# Substitutions in a nanobody against an archaeal AsnC/Lrp protein

The target is an archaeal transcription regulator AsnC/Lrp ligand binding domain-containing protein.

Target sequence: MRRLELMELSGSVKAVLHLFVESGKLEDVCERLAKLPQTLDVYEVTGEYDIIAIIAVSSVEELRKFTSKVLPSVEGVKSSVTSVILHTHKRNGVETWE

Starting nanobody, numbered sequentially along the chain: QVQLVESGGGLVQAGGSLRLSCAASGSITHISSEGWYRQAPGKQRELVAAIDSGGSTKYADSVKGRFTISRDNAKNTVYLQMNSLKPGDTAVYYCNLLQEIGGLTFMYWGQGTQVTVSS

A model of the two together, with the target as the first chain:
């Protein structure tokens, strides 16, 4: 029971971060993001952005705190876009039903 | 695309005052908040002051009563009035802007302006 309650609280809200970083800061930003407890994944990508990261927080209130307190502590970011994940259809090659 | 340019930093003696400005340009349509962060050498960047779209303000405990954030919507400019400055206020000050458009949150940073408070 308590294990299930903790698991239910830990994954309530997920978001995708797209980050554009200052020249020469790519590795530093990736390393910093990877050490955050909210971060599930960090990818260096080609294209319009430099980094895509997946984060998880317990609530919308905690997402606002992440955006206002945690994300700003990551030095070297020129801009970012945050998209809330509404539903996960497949993860790590396995379809999800809930 | 939004660009933020800070100005007004410099060297000042303890007890003095400075006013920082952050001019925003570009595609600005739905600002949700603007603010000032600072970073001293060897320390993490910390929030100093923020102002939301409704005009509500928030301050770090270390600056309450000494710093005032304000906004001039006609000029797309946010100000930080810093009074009774202390050496511990020495840092690079960064402007920050958030927009919320179509369920997306956009966050932008300026390049920073140095504030140095001598004893």
């Amino acid at each position: 029971m308590r294990r299930l309650e903790l698991m239910e609280l830990s994954g309530s809200v997920k978001a995708v971060l797209h980050l554009f970083v200052e020249s020469g800061k790519l590795e530093d930003v990736c390393e910093r993001l990877a050490k955050l407890p909210q971060t599930l994944d960090v990818y260096e990508v080609t294209g319009e952005y430099d980094i895509i990261a997946i984060i998880a927080v317990s609530s919308v209130e905690e997402l606002r705190k992440f955006t206002s307190k945690v994300l700003p502590s990551v030095e070297g970011v020129k801009s970012s876009v945050t998209s809330v994940i509404l539903h996960t259809h497949k993860r790590n090659g396995v379809e999800t039903w809930e | 695309q939004v660009q933020l340019v800070e100005s007004g930093g410099g060297l000042v003696q303890a007890g003095g005052s400075l006013r920082l400005s952050c001019a925003a340009s570009g595609s600005i349509t739905h600002i949700s908040s603007e603010g000032w962060y600072r970073q001293a050498p060897g320390k993490q960047r910390e929030l100093v002051a923020a102002i939301d779209s409704g005009g509500s303000t928030k301050y770090a405990d270390s600056v309450k009563g000494r710093f005032t954030i304000s906004r001039d919507n006609a000029k797309n400019t946010v100000y930080l009035q810093m009074n009774s400055l202390k050496p511990g206020d020495t840092a690079v000050y960064y402007c920050n802007l958030l927009q919320e458009i179509g369920g997306l949150t956009f966050m932008y940073w300026g390049q920073g302006t140095q504030v140095t408070v001598s004893s």

All structures and binding outcomes here are computer predictions, not measurements.

## G103L + L104I

This mutant is predicted to bind more tightly than the starting design and becomes the current lead. In the binder's CDR3, Gly103 only grazes target Thr82, whereas leucine reaches target Met1, Leu4 and Val84. Ile104 loosens its predecessor's hold on target Val81 and Ser83, and framework Tyr37 loses a hydrogen bond to the target. The new hydrophobic packing at 103 plausibly outweighs these losses.

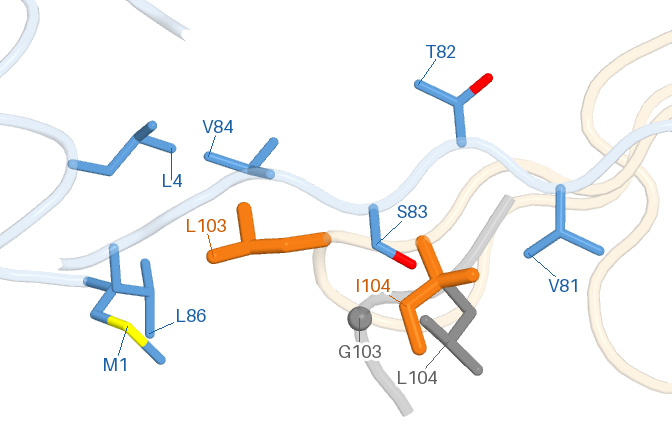
G103L + L104I near target Met1, Leu4 and Val84, with old side chains gray, new ones orange and target residues blue. These views use one predicted model apiece and draw its polar contacts as dashes; the description keeps to bonds found in a majority of the models.

## L98Y + L103E + I104V + F106L

Predicted binding is about the same, so the lead stays. Binder Tyr98 hydrogen-bonds to the backbone of target Thr67, while Glu103 keeps target Val84 but gives up Met1 and Leu4. Contacts at 104 and 106 hardly change. Gains and losses may cancel.

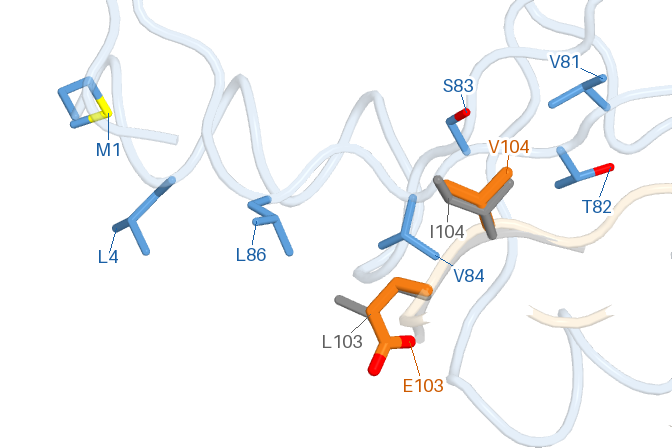
L103E + I104V beside target Met1, Leu4 and Val84.

## T29R + T105I + F106S

The mutant ranks better and takes over as lead. Binder Ile105 keeps the backbone hydrogen bond to target Thr82 and adds packing against the helix bearing Leu63, Arg64 and Thr67, a likely benefit of its larger, nonpolar side chain. Nearby, binder Glu100 now touches target Arg64. Ser106 largely lets go of target Val81, and Arg29 in CDR1 makes no lasting contact.

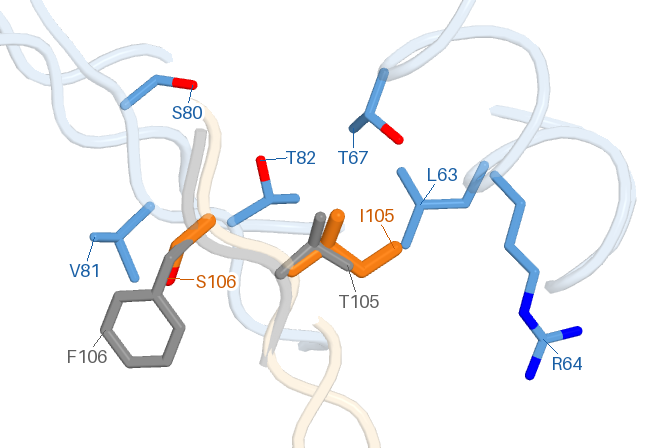
T105I + F106S with target Leu63, Arg64, Thr67 and Val81.

## L98Q + Q99K + I105F + S106L

Predicted binding is stronger, and all four substitutions carry forward. Binder Phe105 meets the same helix residues as isoleucine, and its ring may fill the space more fully. Leu106 restores packing on target Val81, Gln98 stays against target Ser68, and Lys99 has no steady partner. Binder Leu103 also gains target Val60, so the credit cannot be assigned to one change.

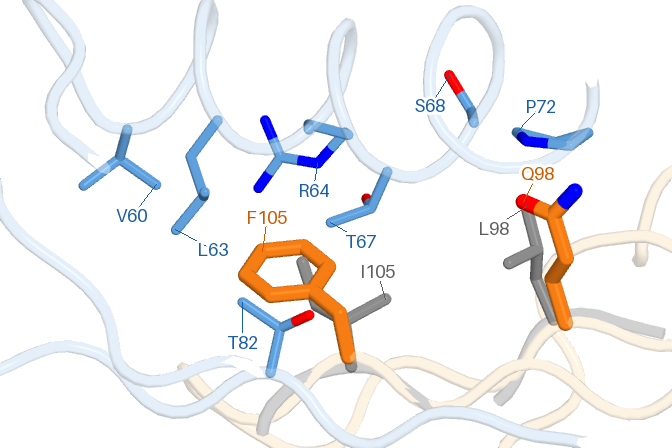
I105F + L98Q with target Leu63, Arg64, Thr67 and Ser68.

## Q98E + E100L + I104V + F105R

This combination ranks far worse than the current lead, and no reliable pose emerges. In the lead, binder Glu100 forms a salt bridge with target Arg64. Leucine cannot do so, and Arg105 would bring a positive charge beside that same arginine. Either could contribute.

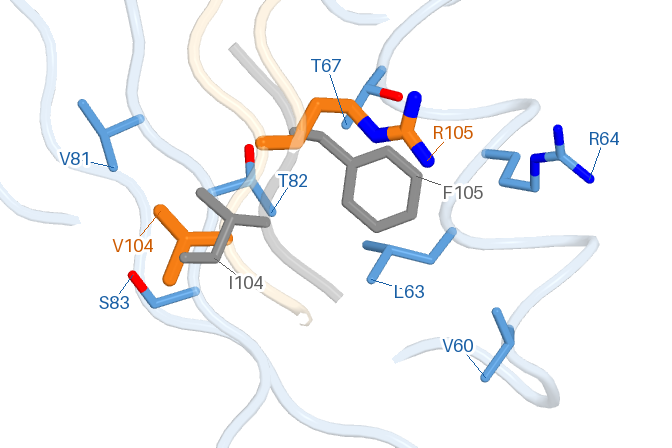
F105R + I104V near target Leu63, Arg64 and Val81.

## E100S + F105W + M107I

The mutant is predicted to bind much more weakly, with its placement uncertain. Binder Ser100 lacks the charge to pair with target Arg64, and tryptophan may be too bulky at 105. Branched isoleucine also replaces the flexible Met107, which lies against target Leu71 and Pro72 in the lead.

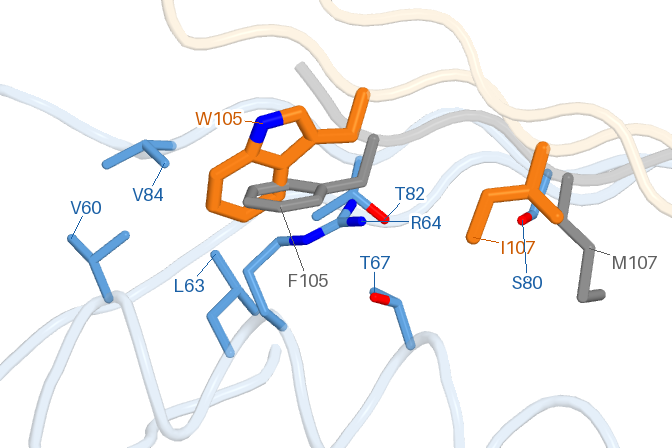
F105W + M107I near target Leu63, Thr67 and Ser80.

## Q98S + L103D + M107D + Y108L

Predicted binding falls sharply, and the model cannot place the binder with confidence. Aspartates replace binder Leu103 and Met107, both of which cover hydrophobic target residues, where burying a charge would be costly. The Tyr108 ring that rests on target Ser79 is also removed.

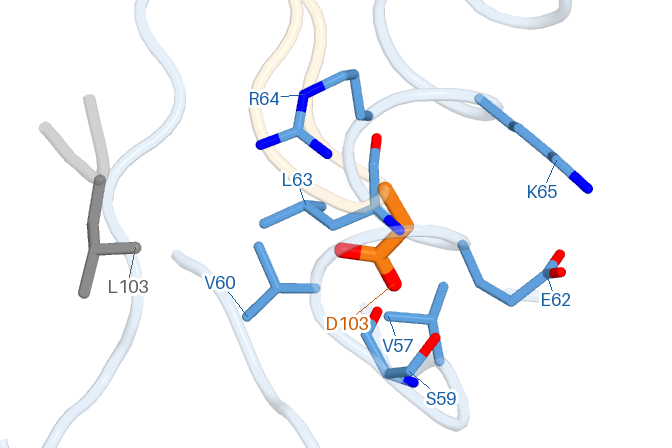
L103D, laid onto the lead's pose, with target Val60, Leu63 and Arg64.

## L103Y + F105V + L106S

This mutant ranks far worse. Binder Val105 retains the backbone bond to target Thr82 but seems too short to reach the helix, and binder residues 98, 100 and 107 lose helix contacts too. Tyr103 trades target Val60 for Leu86 and a backbone bond to Val84, while Ser106 only brushes Val81. Strand pairing apparently cannot replace helix packing.

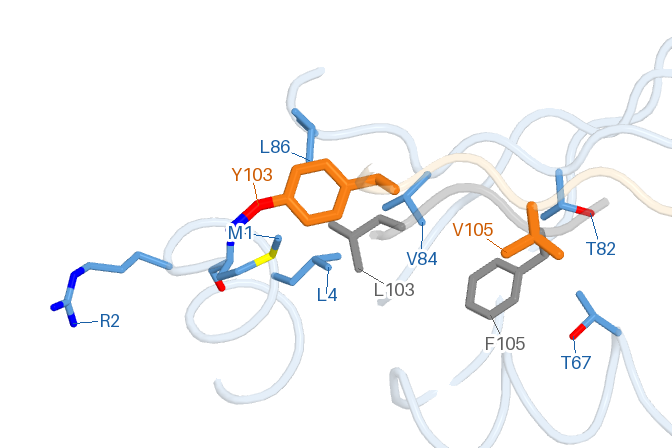
L103Y + F105V with target Leu4, Thr67, Thr82, Val84 and Leu86.

## K58E + L106S

Predicted binding is essentially unchanged, and the lead is kept. In CDR2, Glu58 forms a salt bridge with target Lys69, where lysine had no steady contact. Binder Ser106 gives up most packing on target Val81. The effects may offset each other, or both may be small.

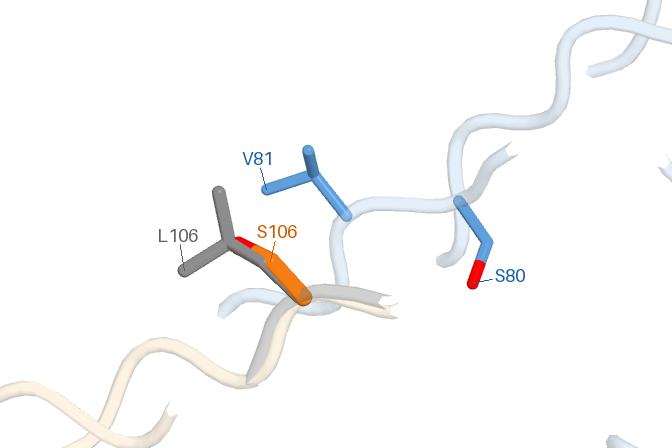
L106S beside target Ser80 and Val81.

## Q98R + L103R + I104L + F105Y

The mutant is predicted to bind far worse. Binder Arg103 leaves target Leu4 and Val60 for Leu86 and the Val84 backbone, and Glu100 stops packing on target Arg64. Tyr105 keeps the helix contacts and Leu104 gains strand packing, but these do not compensate. Lost hydrophobic packing at 103 is one plausible cause.

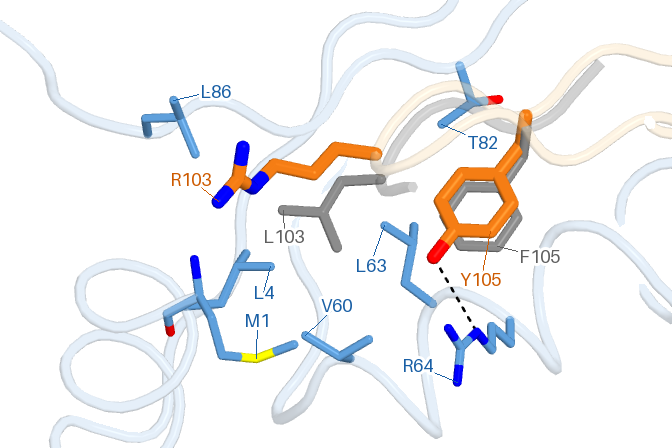
F105Y + L103R with target Leu4, Val60, Leu63 and Leu86.

## Q98L + I104Y + L106W + M107L

Predicted binding is much weaker. Binder Leu98, Trp106 and Leu107 keep their predecessors' partners, and Tyr104 adds packing along target Val81 to Ser83. Binder Lys58 comes close to the like-charged target Lys69, but otherwise the contacts do not explain the drop.

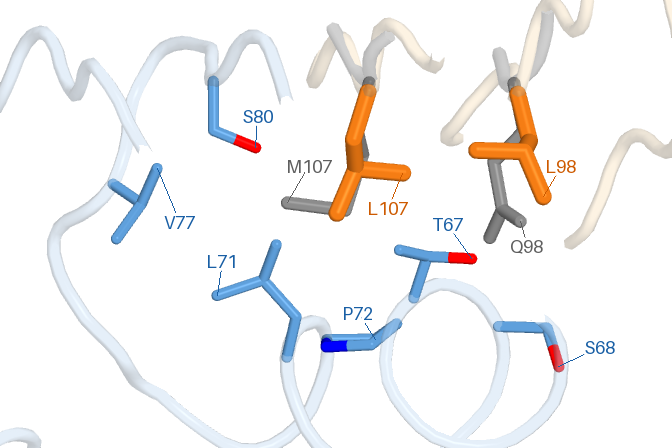
M107L + Q98L with target Ser68, Leu71 and Pro72.

## Q98Y + F105P

The pair ranks far worse and yields no dependable pose. Proline has no backbone NH and restricts the chain, so at binder position 105 it probably disrupts pairing with target Thr82 as well as removing the ring. Tyr98 appeared earlier in a neutral mutant, making it the less likely cause.

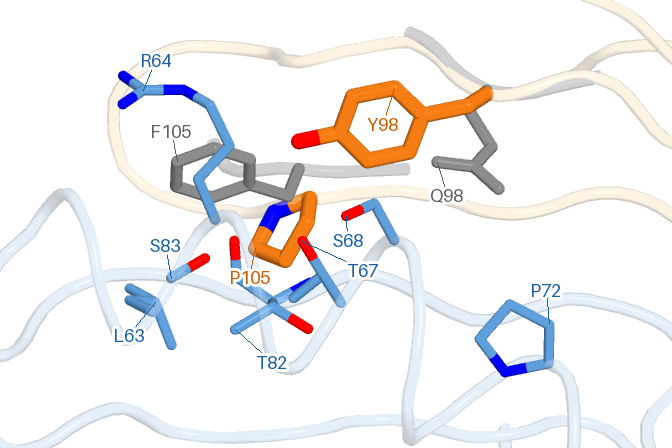
F105P + Q98Y, laid onto the lead's pose, near target Thr67, Ser68 and Thr82.

## L103M + F105L + Y108L

This mutant is predicted to bind much worse, again without a trustworthy pose. All three new binder side chains are hydrophobic, so that property alone is not enough. Shape may matter at 103 and 105, or the ring at 108 against target Ser79.

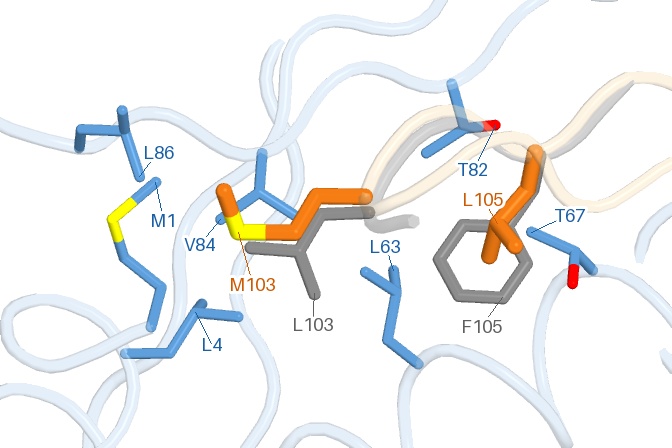
F105L + L103M near target Leu4, Leu63, Thr67 and Val84.

## R29F + K58E + F105M + L106S

The mutant ranks level with the current lead and is not kept. It repeats the neutral K58E + L106S pair, and Phe29 makes no stable contact. Binder Met105 preserves packing on target Leu63, Arg64 and Thr67, suggesting that a long, flexible side chain can stand in for the ring, although Leu103 loses target Val60.

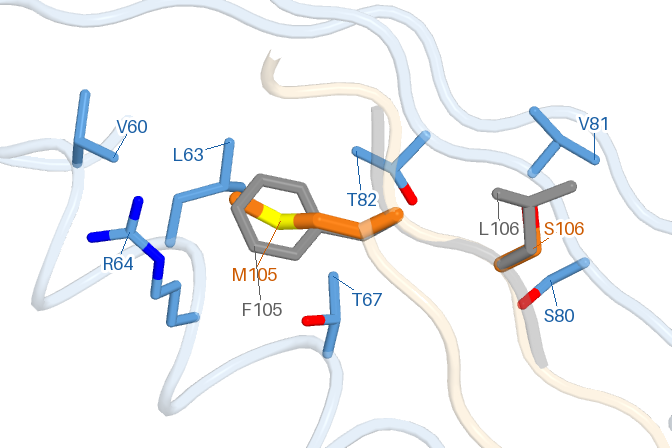
F105M + L106S with target Leu63, Arg64, Thr67 and Val81.

## I28T + K58E + I101D + L106R

Predicted binding is stronger, making this the new lead. Binder Glu58 again pairs with target Lys69, and this time position 106 keeps its packing on target Val81, presumably through arginine's long aliphatic stem. Having both may explain the gain, though Thr28 and Asp101, which lack steady contacts, could act indirectly.

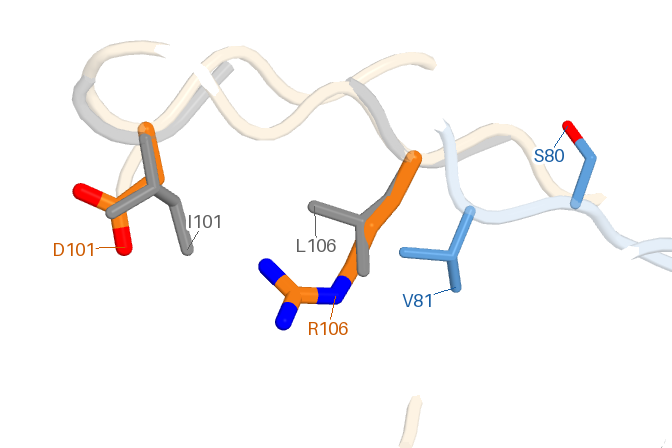
L106R + I101D, with target Ser80 and Val81.

## E100Y + F105Y + R106G + Y108W

The mutant ranks far worse than the new lead. Binder Tyr100 loses the salt bridge to target Arg64, and Gly106 has no side chain to cover target Val81. Tyr105 and Trp108 keep their partners, but Leu103 slips off target Val60 and Val84, suggesting a wider loosening of the loop.

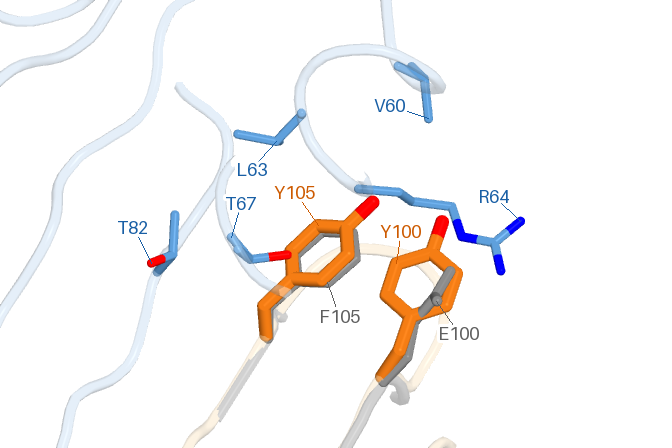
F105Y + E100Y with target Val60, Leu63, Arg64 and Thr67.

## E100D + L103I + R106V

This mutant is predicted to bind more weakly. Binder Asp100 preserves the salt bridge, and Val106 still touches target Val81. Ile103 gains a backbone bond to target Val84 but loses packing on Leu4, Val60 and Val84, so branching close to the backbone may fit poorly here.

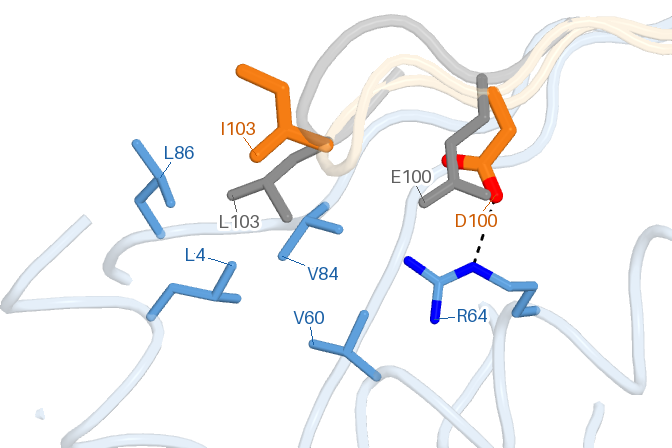
L103I + E100D with target Leu4, Val60, Arg64 and Val84.

## L103V + F105T

Predicted binding is far weaker. Binder Val103 no longer reaches target Leu4 or Val60, and Thr105 loses target Leu63 and Arg64. Glu100 also stops packing on that arginine. Both substituted positions make backbone bonds to the target strand, which points to lost side-chain packing as the problem.

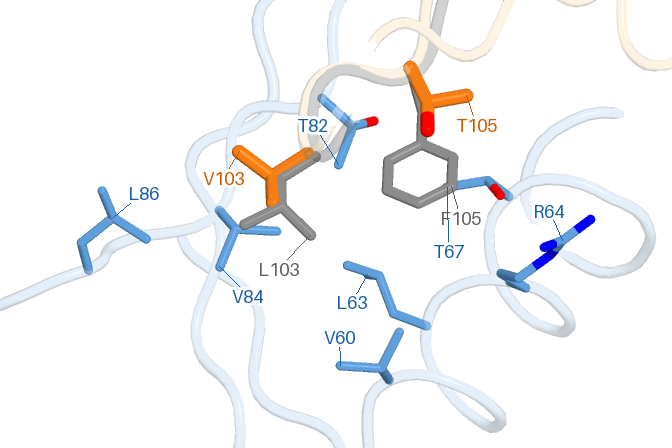
L103V + F105T with target Val60, Leu63, Thr67 and Val84.

## What the predictions favor

The best design is the lead reached with I28T + K58E + I101D + L106R. It ranks far better than the start, with a confidently modelled interface.

Final sequence: QVQLVESGGGLVQAGGSLRLSCAASGSTRHISSEGWYRQAPGKQRELVAAIDSGGSTEYADSVKGRFTISRDNAKNTVYLQMNSLKPGDTAVYYCNLQKEDGLIFRMYWGQGTQVTVSS

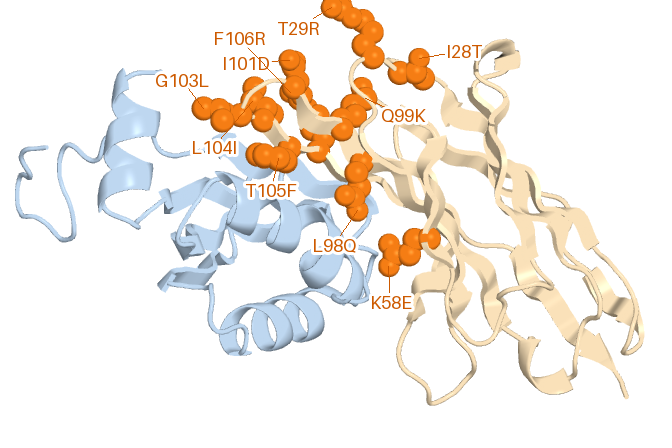
The final complex, with the target pale blue, the binder pale orange and side chains that differ from the start as orange spheres.

The predictions favor a CDR3 that pairs with the target's strand while packing against its helix. Binder residues 105 and 107 and framework Trp109 make backbone hydrogen bonds to target Thr82, Ser80 and Lys78. Leucine suits 103, against target Leu4, Val60 and Val84. Phenylalanine suits 105, against target Leu63, Arg64 and Thr67, with methionine a possible alternative. Met107, on target Leu71 and Pro72, and Tyr108, on Ser79, are worth keeping, since every mutant that changes them ranks far worse.

Around this core, the predictions favor acidic side chains at binder positions 100 and 58, facing target Arg64 and Lys69, although the latter brings no demonstrated gain alone. Position 106 is more tolerant, accepting leucine or arginine over target Val81.

They argue against short side chains, proline or charge at 105, against replacing Leu103 in the mature interface, and against removing the acid at 100. Because every mutant combines substitutions, these preferences remain inferences.